Sequence variants of a minibinder against the POU-specific domain of Pit-1

The starting design was an 86-residue, four-helix minibinder set against the POU-specific domain of human pituitary-specific positive transcription factor 1 (Pit-1). All structures were modeled, and the changes in binding are estimates that no experiment has tested.

Target sequence: MDSPEIRELEKFANEFKVRRIKLGYTQTNVGEALAAVHGSEFSQTTICRFENLQLSFKNACKLKAILSKWLEEAE

Starting design: PKRKISDSEVESVIRSLTRLFRDEIQRIKKEFGPEAEAAEAAEADDDNFEALAAKDGGKSPVDKRRAAVMQKYDEMQVMEVKRLEQ

This is the structural model for those sequences.
Amino acid sequence: MDSPEIRELEKFANEFKVRRIKLGYTQTNVGEALAAVHGSEFSQTTICRFENLQLSFKNACKLKAILSKWLEEAE
Amino acid sequence: PKRKISDSEVESVIRSLTRLFRDEIQRIKKEFGPEAEAAEAAEADDDNFEALAAKDGGKSPVDKRRAAVMQKYDEMQVMEVKRLEQ
């Protein structure tokens, strides 16, 4: 039984990947770009794990907020 | 002039290349066996968000192979979408 929060996370992860690829950003590019939004970079591996739902729920939600902010500015 | 690519077309590119990516990851798991399983388990879920900002710390042969495969297929997805737009 999935919670609404987990479904929202899955939906965002899928949409985020489509959007960043349309913008021409690799996972490495995104990780580097997050320094401007959050103050530190994230590795390609971390972005990949987020997109594949391989982070803990708590960490995924924190990263989702940062990625959402970046995506709004990039779009 | 560039062709406008739809979200559906991007999703198709992602799906095709993700399947190939996962096949290569599975081959790595078979090649390295217990070492690959141990490396995966060492990435146990951790609520320390600041640790996520750390760089990739693993230097094992399996970690290097996984990272290279991740990079290869991610770059291919981006480049294929760019190619379809041209």
């Amino acid at each position: 039984m999935d919670s609404p929060e987990i479904r929202e996370l899955e939906k965002f992860a899928n949409e985020f990947k489509v959007r960043r690829i349309k913008l021409g950003y690799t996972q490495t590019n995104v990780g580097e770009a997050l320094a401007a939004v959050h103050g530190s970079e994230f590795s390609q591996t971390t972005i990949c794990r987020f997109e594949n739902l391989q982070l803990s729920f708590k960490n995924a939600c924190k990263l989702k907020a940062i990625l959402s902010k970046w995506l709004e500015e990039a779009e | 002039p560039k062709r406008k690519i739809s979200d559906s077309e991007v999703e198709s590119v992602i799906r095709s290349l993700t399947r190939l990516f996962r096949d290569e990851i599975q081959r790595i798991k078979k090649e390295f066996g217990p070492e690959a399983e141990a490396a995966e388990a060492a990435e146990a879920d951790d609520d320390n968000f600041e640790a996520l900002a750390a760089k990739d710390g693993g230097k094992s042969p399996v970690d290097k192979r996984r990272a290279a495969v991740m990079q290869k297929y991610d770059e291919m997805q981006v480049m294929e979408v760019k190619r379809l737009e041209q």

Binder helix 1 laid Val10 and Ile14 against target Val18 and Ile21, while Asp7 paired with target Arg19 and Lys22. Glu43 in helix 2 formed a salt bridge with target Arg49, and Phe49, Leu52 and Ala53 in helix 3 gathered around target Phe42. In helix 4, Asp74 paired with target Arg20, rested against target Thr26 and Gln27, and hydrogen-bonded to the latter's backbone.

Each variant was made from, and compared with, the best design so far, called the template. Residues belong to the binder unless marked as the target's.

(1) In p.Ile5Val + p.Asp23Ala, the replaced loop isoleucine had rested against target Lys22, whereas Asp23 in helix 1 had made no lasting contact. The variant was predicted to bind slightly more tightly and became the template. Val5 formed a backbone hydrogen bond to target Lys22, and Ala67 gained one to target Gln44. The smaller valine may have let the loop settle closer.

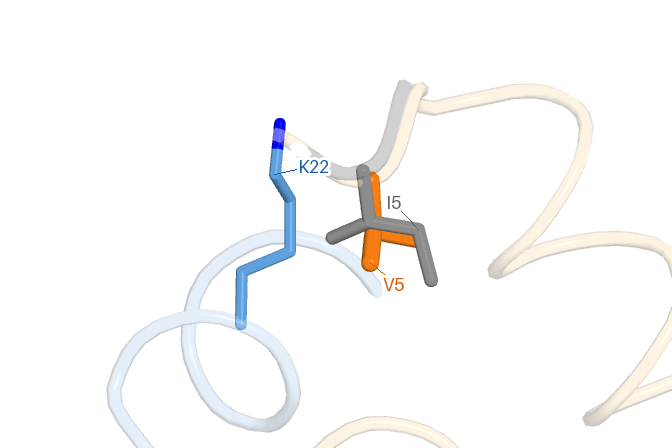
The p.Ile5Val site beside target Lys22, with the old side chain gray, the new one orange and the target residue blue. Here and below, any dashes link polar atoms that lie close in one sampled model; only those that persist from model to model count as bonds in the text.

(2) The variant p.Phe49Asn + p.Asp74Ser + p.Gln77Trp + p.Glu85Gln altered helices 3 and 4. Phe49 had contacted target Phe42, Leu63 and Ile66; Asp74 had paired with target Arg20, Gln77 had bonded to target Lys17, and Glu85 had grazed target Lys22. It came out far behind in the prediction. Asn49 only hydrogen-bonded to target Lys62, Ser74 held target Gln27 without the salt bridge, and Trp77 lay against target Lys17 and Ile21. Losing both aromatic packing and a charge pair probably outweighed the gains.

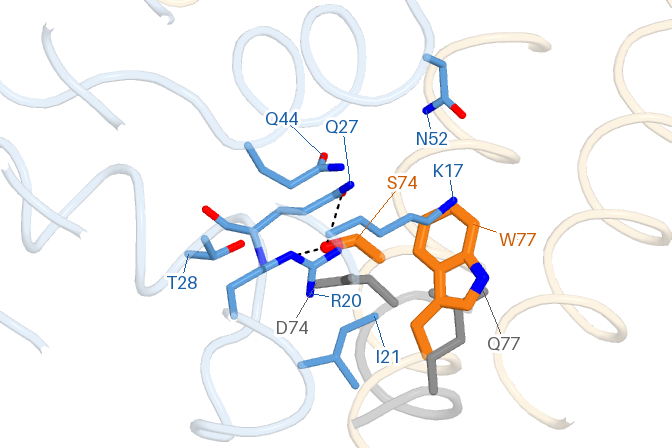
Mutations p.Asp74Ser + p.Gln77Trp, with target Lys17, Arg20, Ile21 and Gln27.

(3) Before p.Leu52Val + p.Asp56Gln + p.Lys82Ser, Leu52 had contacted target Thr46, Leu55 and Asn59, Lys82 had brushed target Gly24, and Asp56 had lacked a steady partner. Predicted binding was essentially unchanged, and the template stayed. The binder shifted, leaving Val52 scarcely reaching target Thr46 and Gln56 hydrogen-bonded to target Gln44. New polar contacts may have offset the reduced packing.

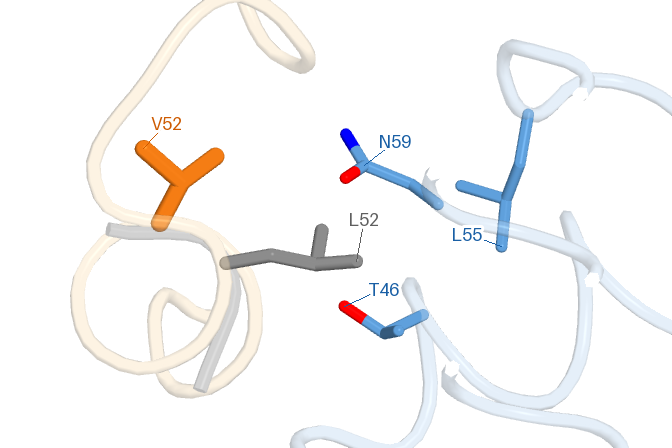
The p.Leu52Val site with target Thr46, Leu55 and Asn59.

(4) The mutations p.Ser6Gln + p.Val10Tyr + p.Ala53Gln replaced a serine grazing target Lys22, a valine among target Val18, Ile21 and Lys22, and an alanine against target Phe42. The variant drew level in the prediction and was not kept. Tyr10 touched only target Lys22, while Gln53 added a hydrogen bond to target Ser40, so loss and gain may have cancelled.

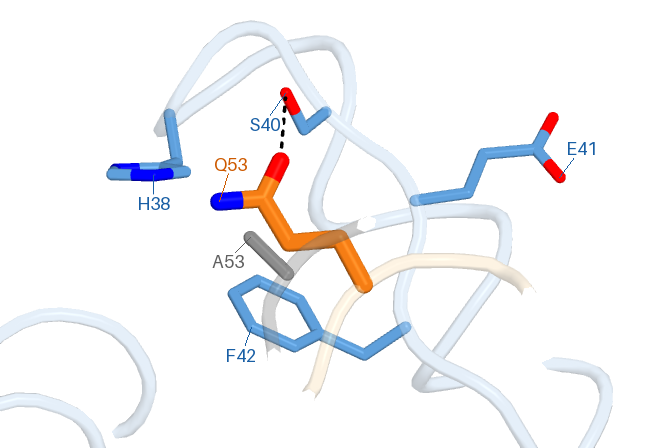
Mutation p.Ala53Gln beside target His38, Ser40, Glu41 and Phe42.

(5) Of the residues replaced in p.Ala53His + p.Asp56Gly + p.Arg83Met, only Ala53 had a consistent partner, target Phe42. Predicted binding hardly moved, and the template stood. His53 reached target His38, Ser40 and Phe42, hydrogen-bonding to the first. These added contacts brought no evident benefit.

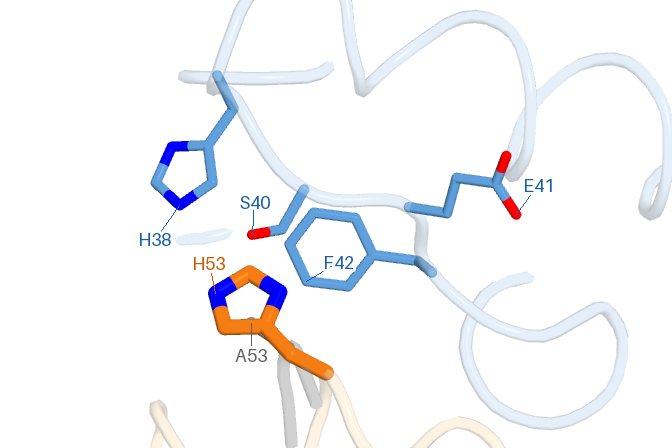
The p.Ala53His site with target His38, Ser40 and Phe42.

(6) In p.Val5Leu + p.Asp7Pro + p.Asp74Lys, the original Val5 and Asp7 had engaged target Lys22, and Asp74 had held target Arg20 and Gln27. The variant was predicted to bind far more weakly. It could not be placed reliably, so its contacts were unknown. Lysine near target Arg20 would plausibly turn attraction into repulsion, and proline could not supply Asp7's salt bridge.

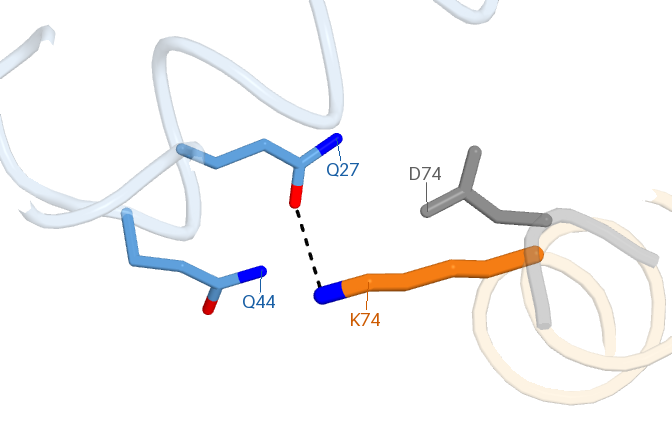
Mutation p.Asp74Lys near target Gln27 and Gln44, with the old binder superimposed on the new pose.

(7) The helix 4 pair p.Met70Asp + p.Gln71Lys replaced a methionine lying against target Thr45 and Cys48 and a glutamine with a backbone hydrogen bond to target Gln44. The prediction was about even, and the pair was set aside. Asp70 still met target Cys48, and Lys71 skimmed target Thr28 and Gln44, suggesting that methionine's longer reach was dispensable.

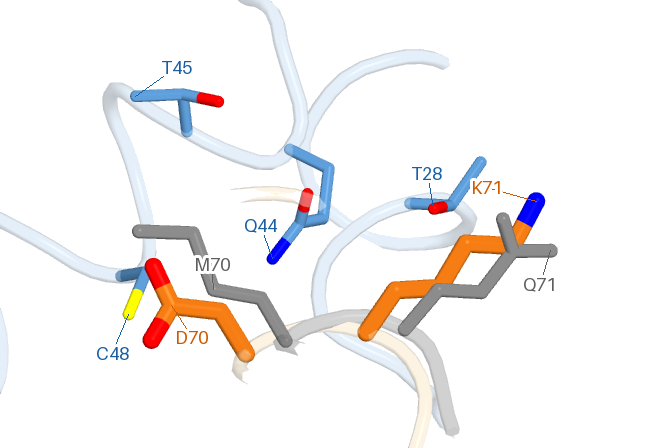
Mutations p.Met70Asp + p.Gln71Lys, with target Thr28, Gln44, Thr45 and Cys48.

(8) Before p.Val5Tyr + p.Asn48Ser + p.Met70Trp, Val5 had bonded to target Lys22, loop residue Asn48 had brushed target Asn59, and Met70 had contacted target Thr45 and Cys48. The combination was predicted to diminish binding greatly. Trp70 kept methionine's partners, but Tyr5 lost the backbone bond, and Val10 parted from target Val18 and Ile21. Either bulky ring might have unseated helix 1.

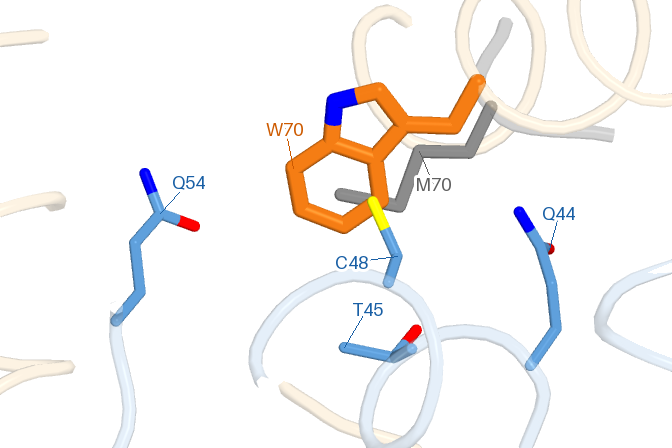
The p.Met70Trp site among target Gln44, Thr45, Cys48 and Gln54.

(9) The variant p.Glu35Ala + p.Glu43Asp + p.Asp56Gly + p.Gln77Met changed Glu43, paired with target Arg49, and Gln77, bonded to target Lys17, along with two unengaged residues. It was predicted to bind about as well as the template, which remained. Asp43 preserved the salt bridge, and Met77 leaned on target Ile21. A shorter acid apparently sufficed, and nonpolar contact may have substituted for the hydrogen bond.

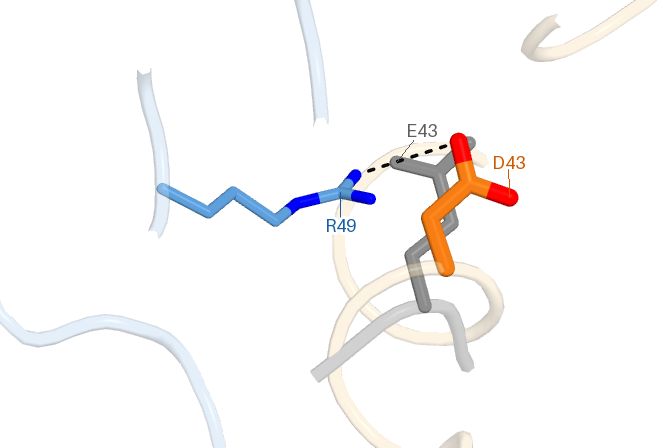
Mutation p.Glu43Asp beside target Arg49.

(10) In p.Glu11Tyr + p.Ile14Ser + p.Asp47Asn, Glu11 had grazed target Val18, Ile14 had covered target Lys17, Val18 and Ile21, and loop residue Asp47 had bonded to target Ser56. No appreciable change in binding was predicted, and nothing was carried forward. Ser14 hydrogen-bonded to target Lys17, and Asn47 made a backbone bond to target Asn59. Tyr11 settled against target Val18, perhaps replacing some of isoleucine's packing.

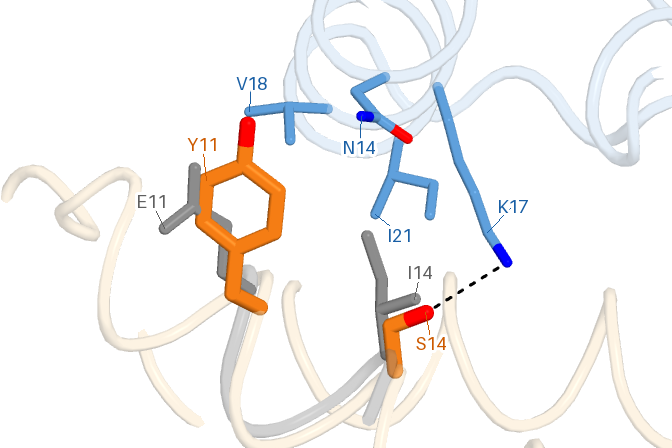
Mutations p.Glu11Tyr + p.Ile14Ser, with target Asn14, Lys17, Val18 and Ile21.

(11) The pair p.Gly58Pro + p.Gln77Met replaced an unengaged loop glycine and the glutamine bonded to target Lys17. It finished level in the prediction and was not adopted. Pro58 found no stable partner, while Met77 lay along target Lys17 and Ile21. Lysine offers a hydrocarbon stem as well as a charged tip, which may explain why either side chain suited position 77.

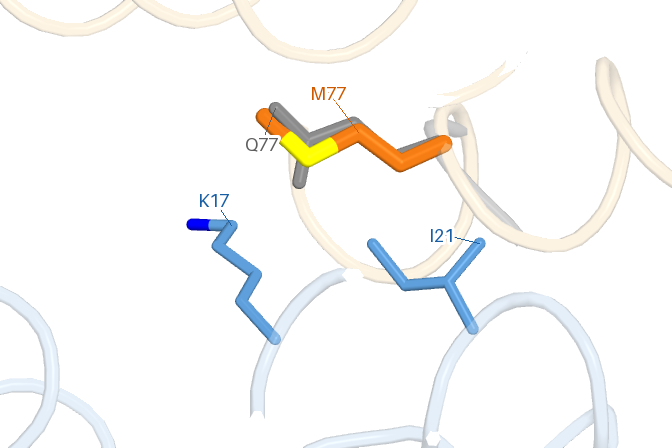
The p.Gln77Met site with target Lys17 and Ile21.

(12) Before p.Ile14Ser + p.Leu52Gly + p.Asp74Gln, Ile14 had covered the patch around target Ile21, Leu52 had met target Thr46, Leu55 and Asn59, and Asp74 had paired with target Arg20. Much weaker binding was predicted. The binder moved, Ser14 bonded to target Lys17, and Gly52 made only glancing contact. Gln74 hydrogen-bonded to target Arg20 but lacked the charge for a salt bridge. Since Ser14 had been tolerated in variant 10, albeit alongside Tyr11, the other two mutations were the likelier causes.

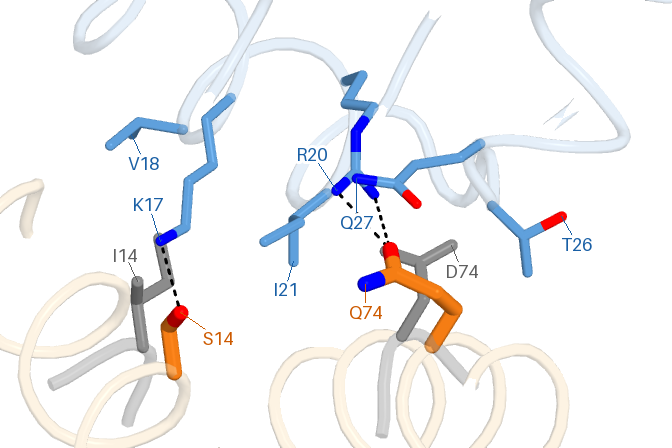
Mutations p.Ile14Ser + p.Asp74Gln, with target Lys17, Val18, Arg20, Ile21, Thr26 and Gln27.

(13) In p.Asp45Asn + p.Ala53Ile + p.Met70Asp + p.Glu85Gln, Asp45 had been unengaged, Ala53 had touched target Phe42, Met70 had met target Thr45 and Cys48, and Glu85 had grazed target Lys22. The variant came out slightly ahead in the prediction and became the template. Ile53 spanned target Ser40 and Phe42, Asp70 formed a salt bridge with target Arg49, and Gln85 bonded to the backbone of target Lys22. Any of these could have contributed.

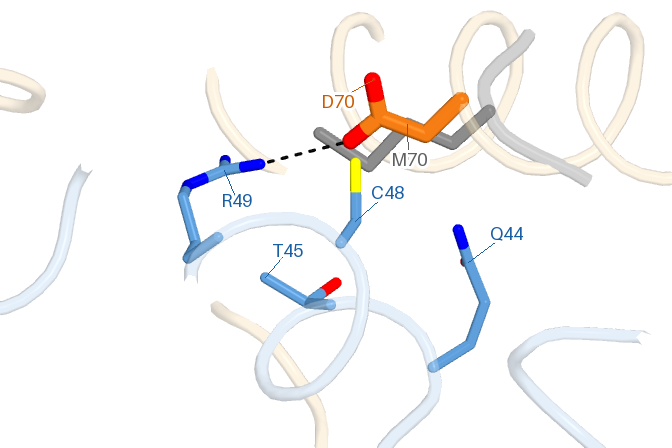
Mutation p.Met70Asp beside target Gln44, Thr45, Cys48 and Arg49.

(14) The mutations p.Phe21Arg + p.Gly58Pro + p.Gln71Lys affected marginal positions: Phe21 in helix 1 had brushed target Asn52, Gln71 had skimmed target Gln44, and Gly58 had lacked a partner. Together they were predicted to boost binding slightly and were carried forward. Arg21 and Lys71 made similarly light contacts, and Asp70 lost its salt bridge, so the contacts did not explain the gain.

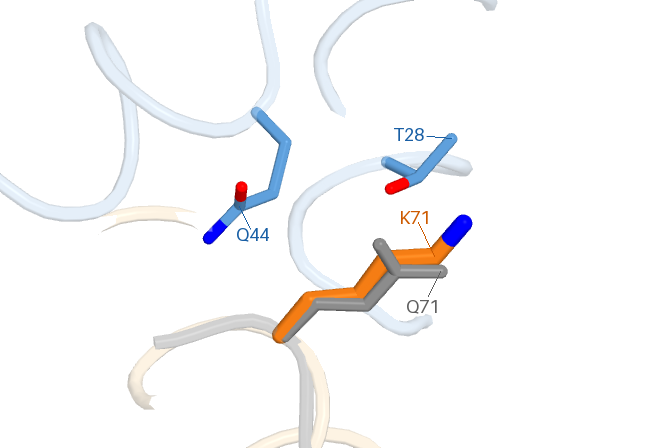
The p.Gln71Lys site with target Thr28 and Gln44.

(15) Among the residues replaced in p.Gln26Ala + p.Asp56Gly + p.Asp63Gly, only Asp63 in helix 4 had a steady contact, a salt bridge with target Arg49. Predicted to bind slightly more tightly, this variant became the template. None of the new residues held a contact, but Glu40 now paired with target Arg49, and Ala44 nestled against target Arg49 and Gln54. Removing a competing acid may have freed the arginine to engage helix 2 differently.

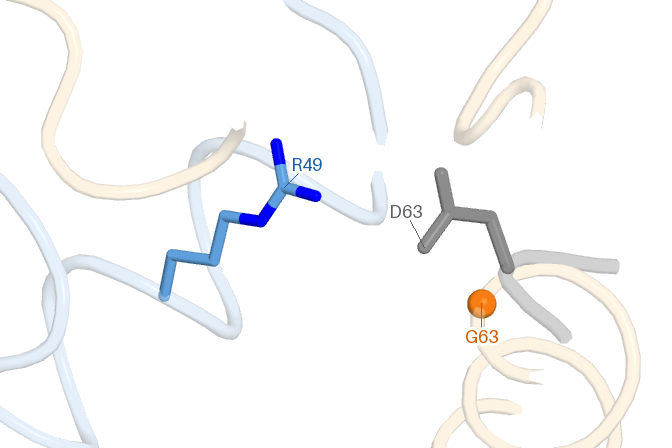
Mutation p.Asp63Gly beside target Arg49.

(16) Before p.Val10Arg + p.Thr18Tyr + p.Phe49Asn, Val10 had sat among target Val18, Ile21 and Lys22, Thr18 had been unengaged, and Phe49 had contacted target Phe42, Asn59 and Lys62. The variant fell behind in the prediction. Arg10 brought positive charge close to target Lys22, Tyr18 grazed target Lys17 and Asn52, and Asn49 offered only a hydrogen bond to target Lys62. Repulsion and lost hydrophobic contact were both plausible causes.

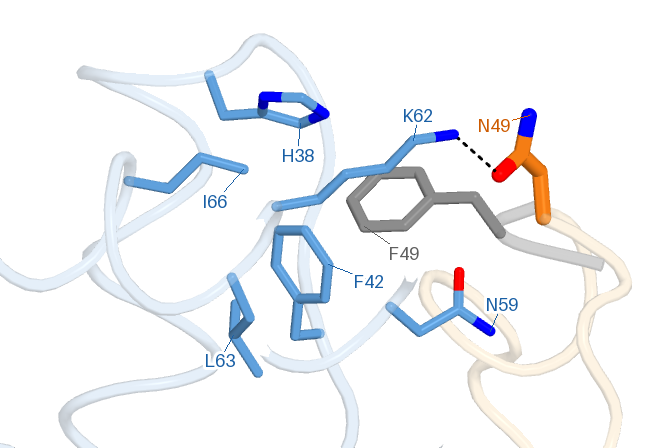
The p.Phe49Asn site among target Phe42, Asn59, Lys62, Leu63 and Ile66.

(17) In p.Asp47His + p.Ile53Asn + p.Lys55Glu + p.Asp70His, Asp47 had bonded to target Ser56 and Asn59, Ile53 had touched target Ser40, Lys55 had been free, and Asp70 had met target Cys48. Predicted binding stayed much the same, as did the choice of template. His47 lost the hydrogen bonds, Glu55 brushed target Ser43, and His70 retained target Cys48. New bonds from Asn53 to target His38 and Ser40 possibly compensated.

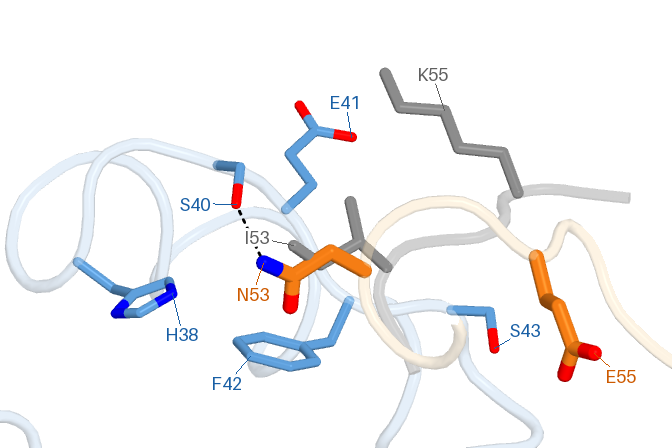
Mutations p.Ile53Asn + p.Lys55Glu, with target His38, Ser40, Phe42 and Ser43.

(18) The pair p.Val10Leu + p.Ile53Trp enlarged the valine facing target Val18, Ile21 and Lys22 and the isoleucine beside target Ser40. It was predicted to diminish binding. Trp53 contacted target Ser40 and Phe42, but Leu10 kept only target Lys22, and Val5, Asp7 and Ile14 also lost contacts. Helix 1 may have fitted less well, although the tolerance of Tyr10 in variant 4 argued against size at position 10 as the sole cause.

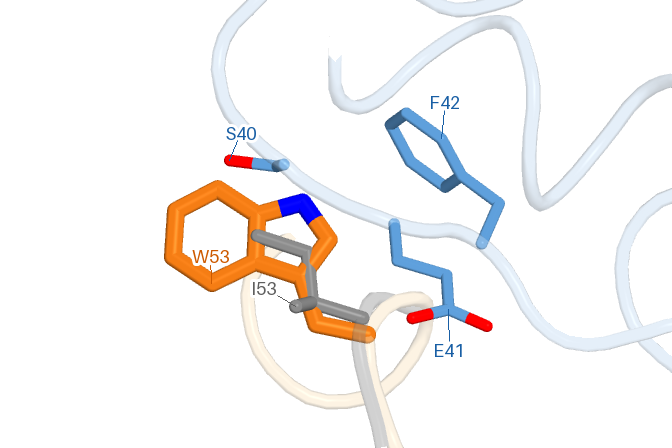
Mutation p.Ile53Trp beside target Ser40, Glu41 and Phe42.

(19) Before p.Ser8Asp + p.Glu40Asp + p.Asn45Asp, Ser8 had lacked a partner, Glu40 had paired with target Arg49, and Asn45 had bonded to the backbone of target Ser56. The variant roughly tied in the prediction and was not kept. Asp45 added hydrogen bonds to target Ser56 and Asn59, while Asp40 and Glu43 no longer formed salt bridges with target Arg49. The two effects may have balanced.

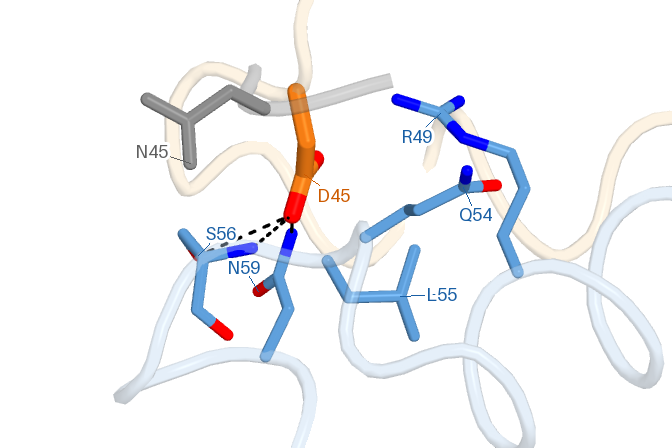
The p.Asn45Asp site with target Arg49, Gln54, Leu55, Ser56 and Asn59.

The best design was variant 15, which also carried the mutations of variants 1, 13 and 14. Although each step was slight, it came out far ahead of the starting design in the prediction, with a confidently modeled interface.

Final design: PKRKVSDSEVESVIRSLTRLRRAEIARIKKEFGPEAEAAEAAEANDDNFEALIAKGGPKSPVGKRRAAVDKKYDEMQVMEVKRLQQ

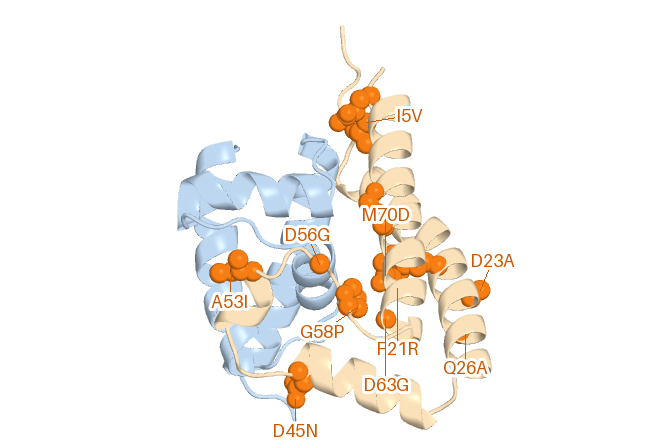
The final complex, with the target pale blue, the binder pale orange and side chains differing from the start as orange spheres.

Because every variant combined mutations, the preferences of single positions remained inferences. The predictions most consistently favored aspartate at binder position 74, meeting target Arg20 and the backbone of target Gln27; every variant with serine, lysine or glutamine there fell far behind. They also favored hydrophobic side chains around target Phe42, supplied by aromatic Phe49 and by Leu52. Along target Val18, Ile21 and Lys22, the preferred arrangement was compact Val5, Val10 and Ile14, with acidic Asp7. Target Arg49 was best served by acids on helix 2, at positions 40 and 43, while positions 53, 70 and 77 accepted both polar and nonpolar residues.

The predictions disfavored combinations that placed positive charge near target Arg20 or Lys22, stripped hydrophobic bulk from position 49 or removed the side chain at 52, or introduced tyrosine at position 5 or tryptophan at 53 or 70. Extra peripheral hydrogen bonds often brought no net predicted gain.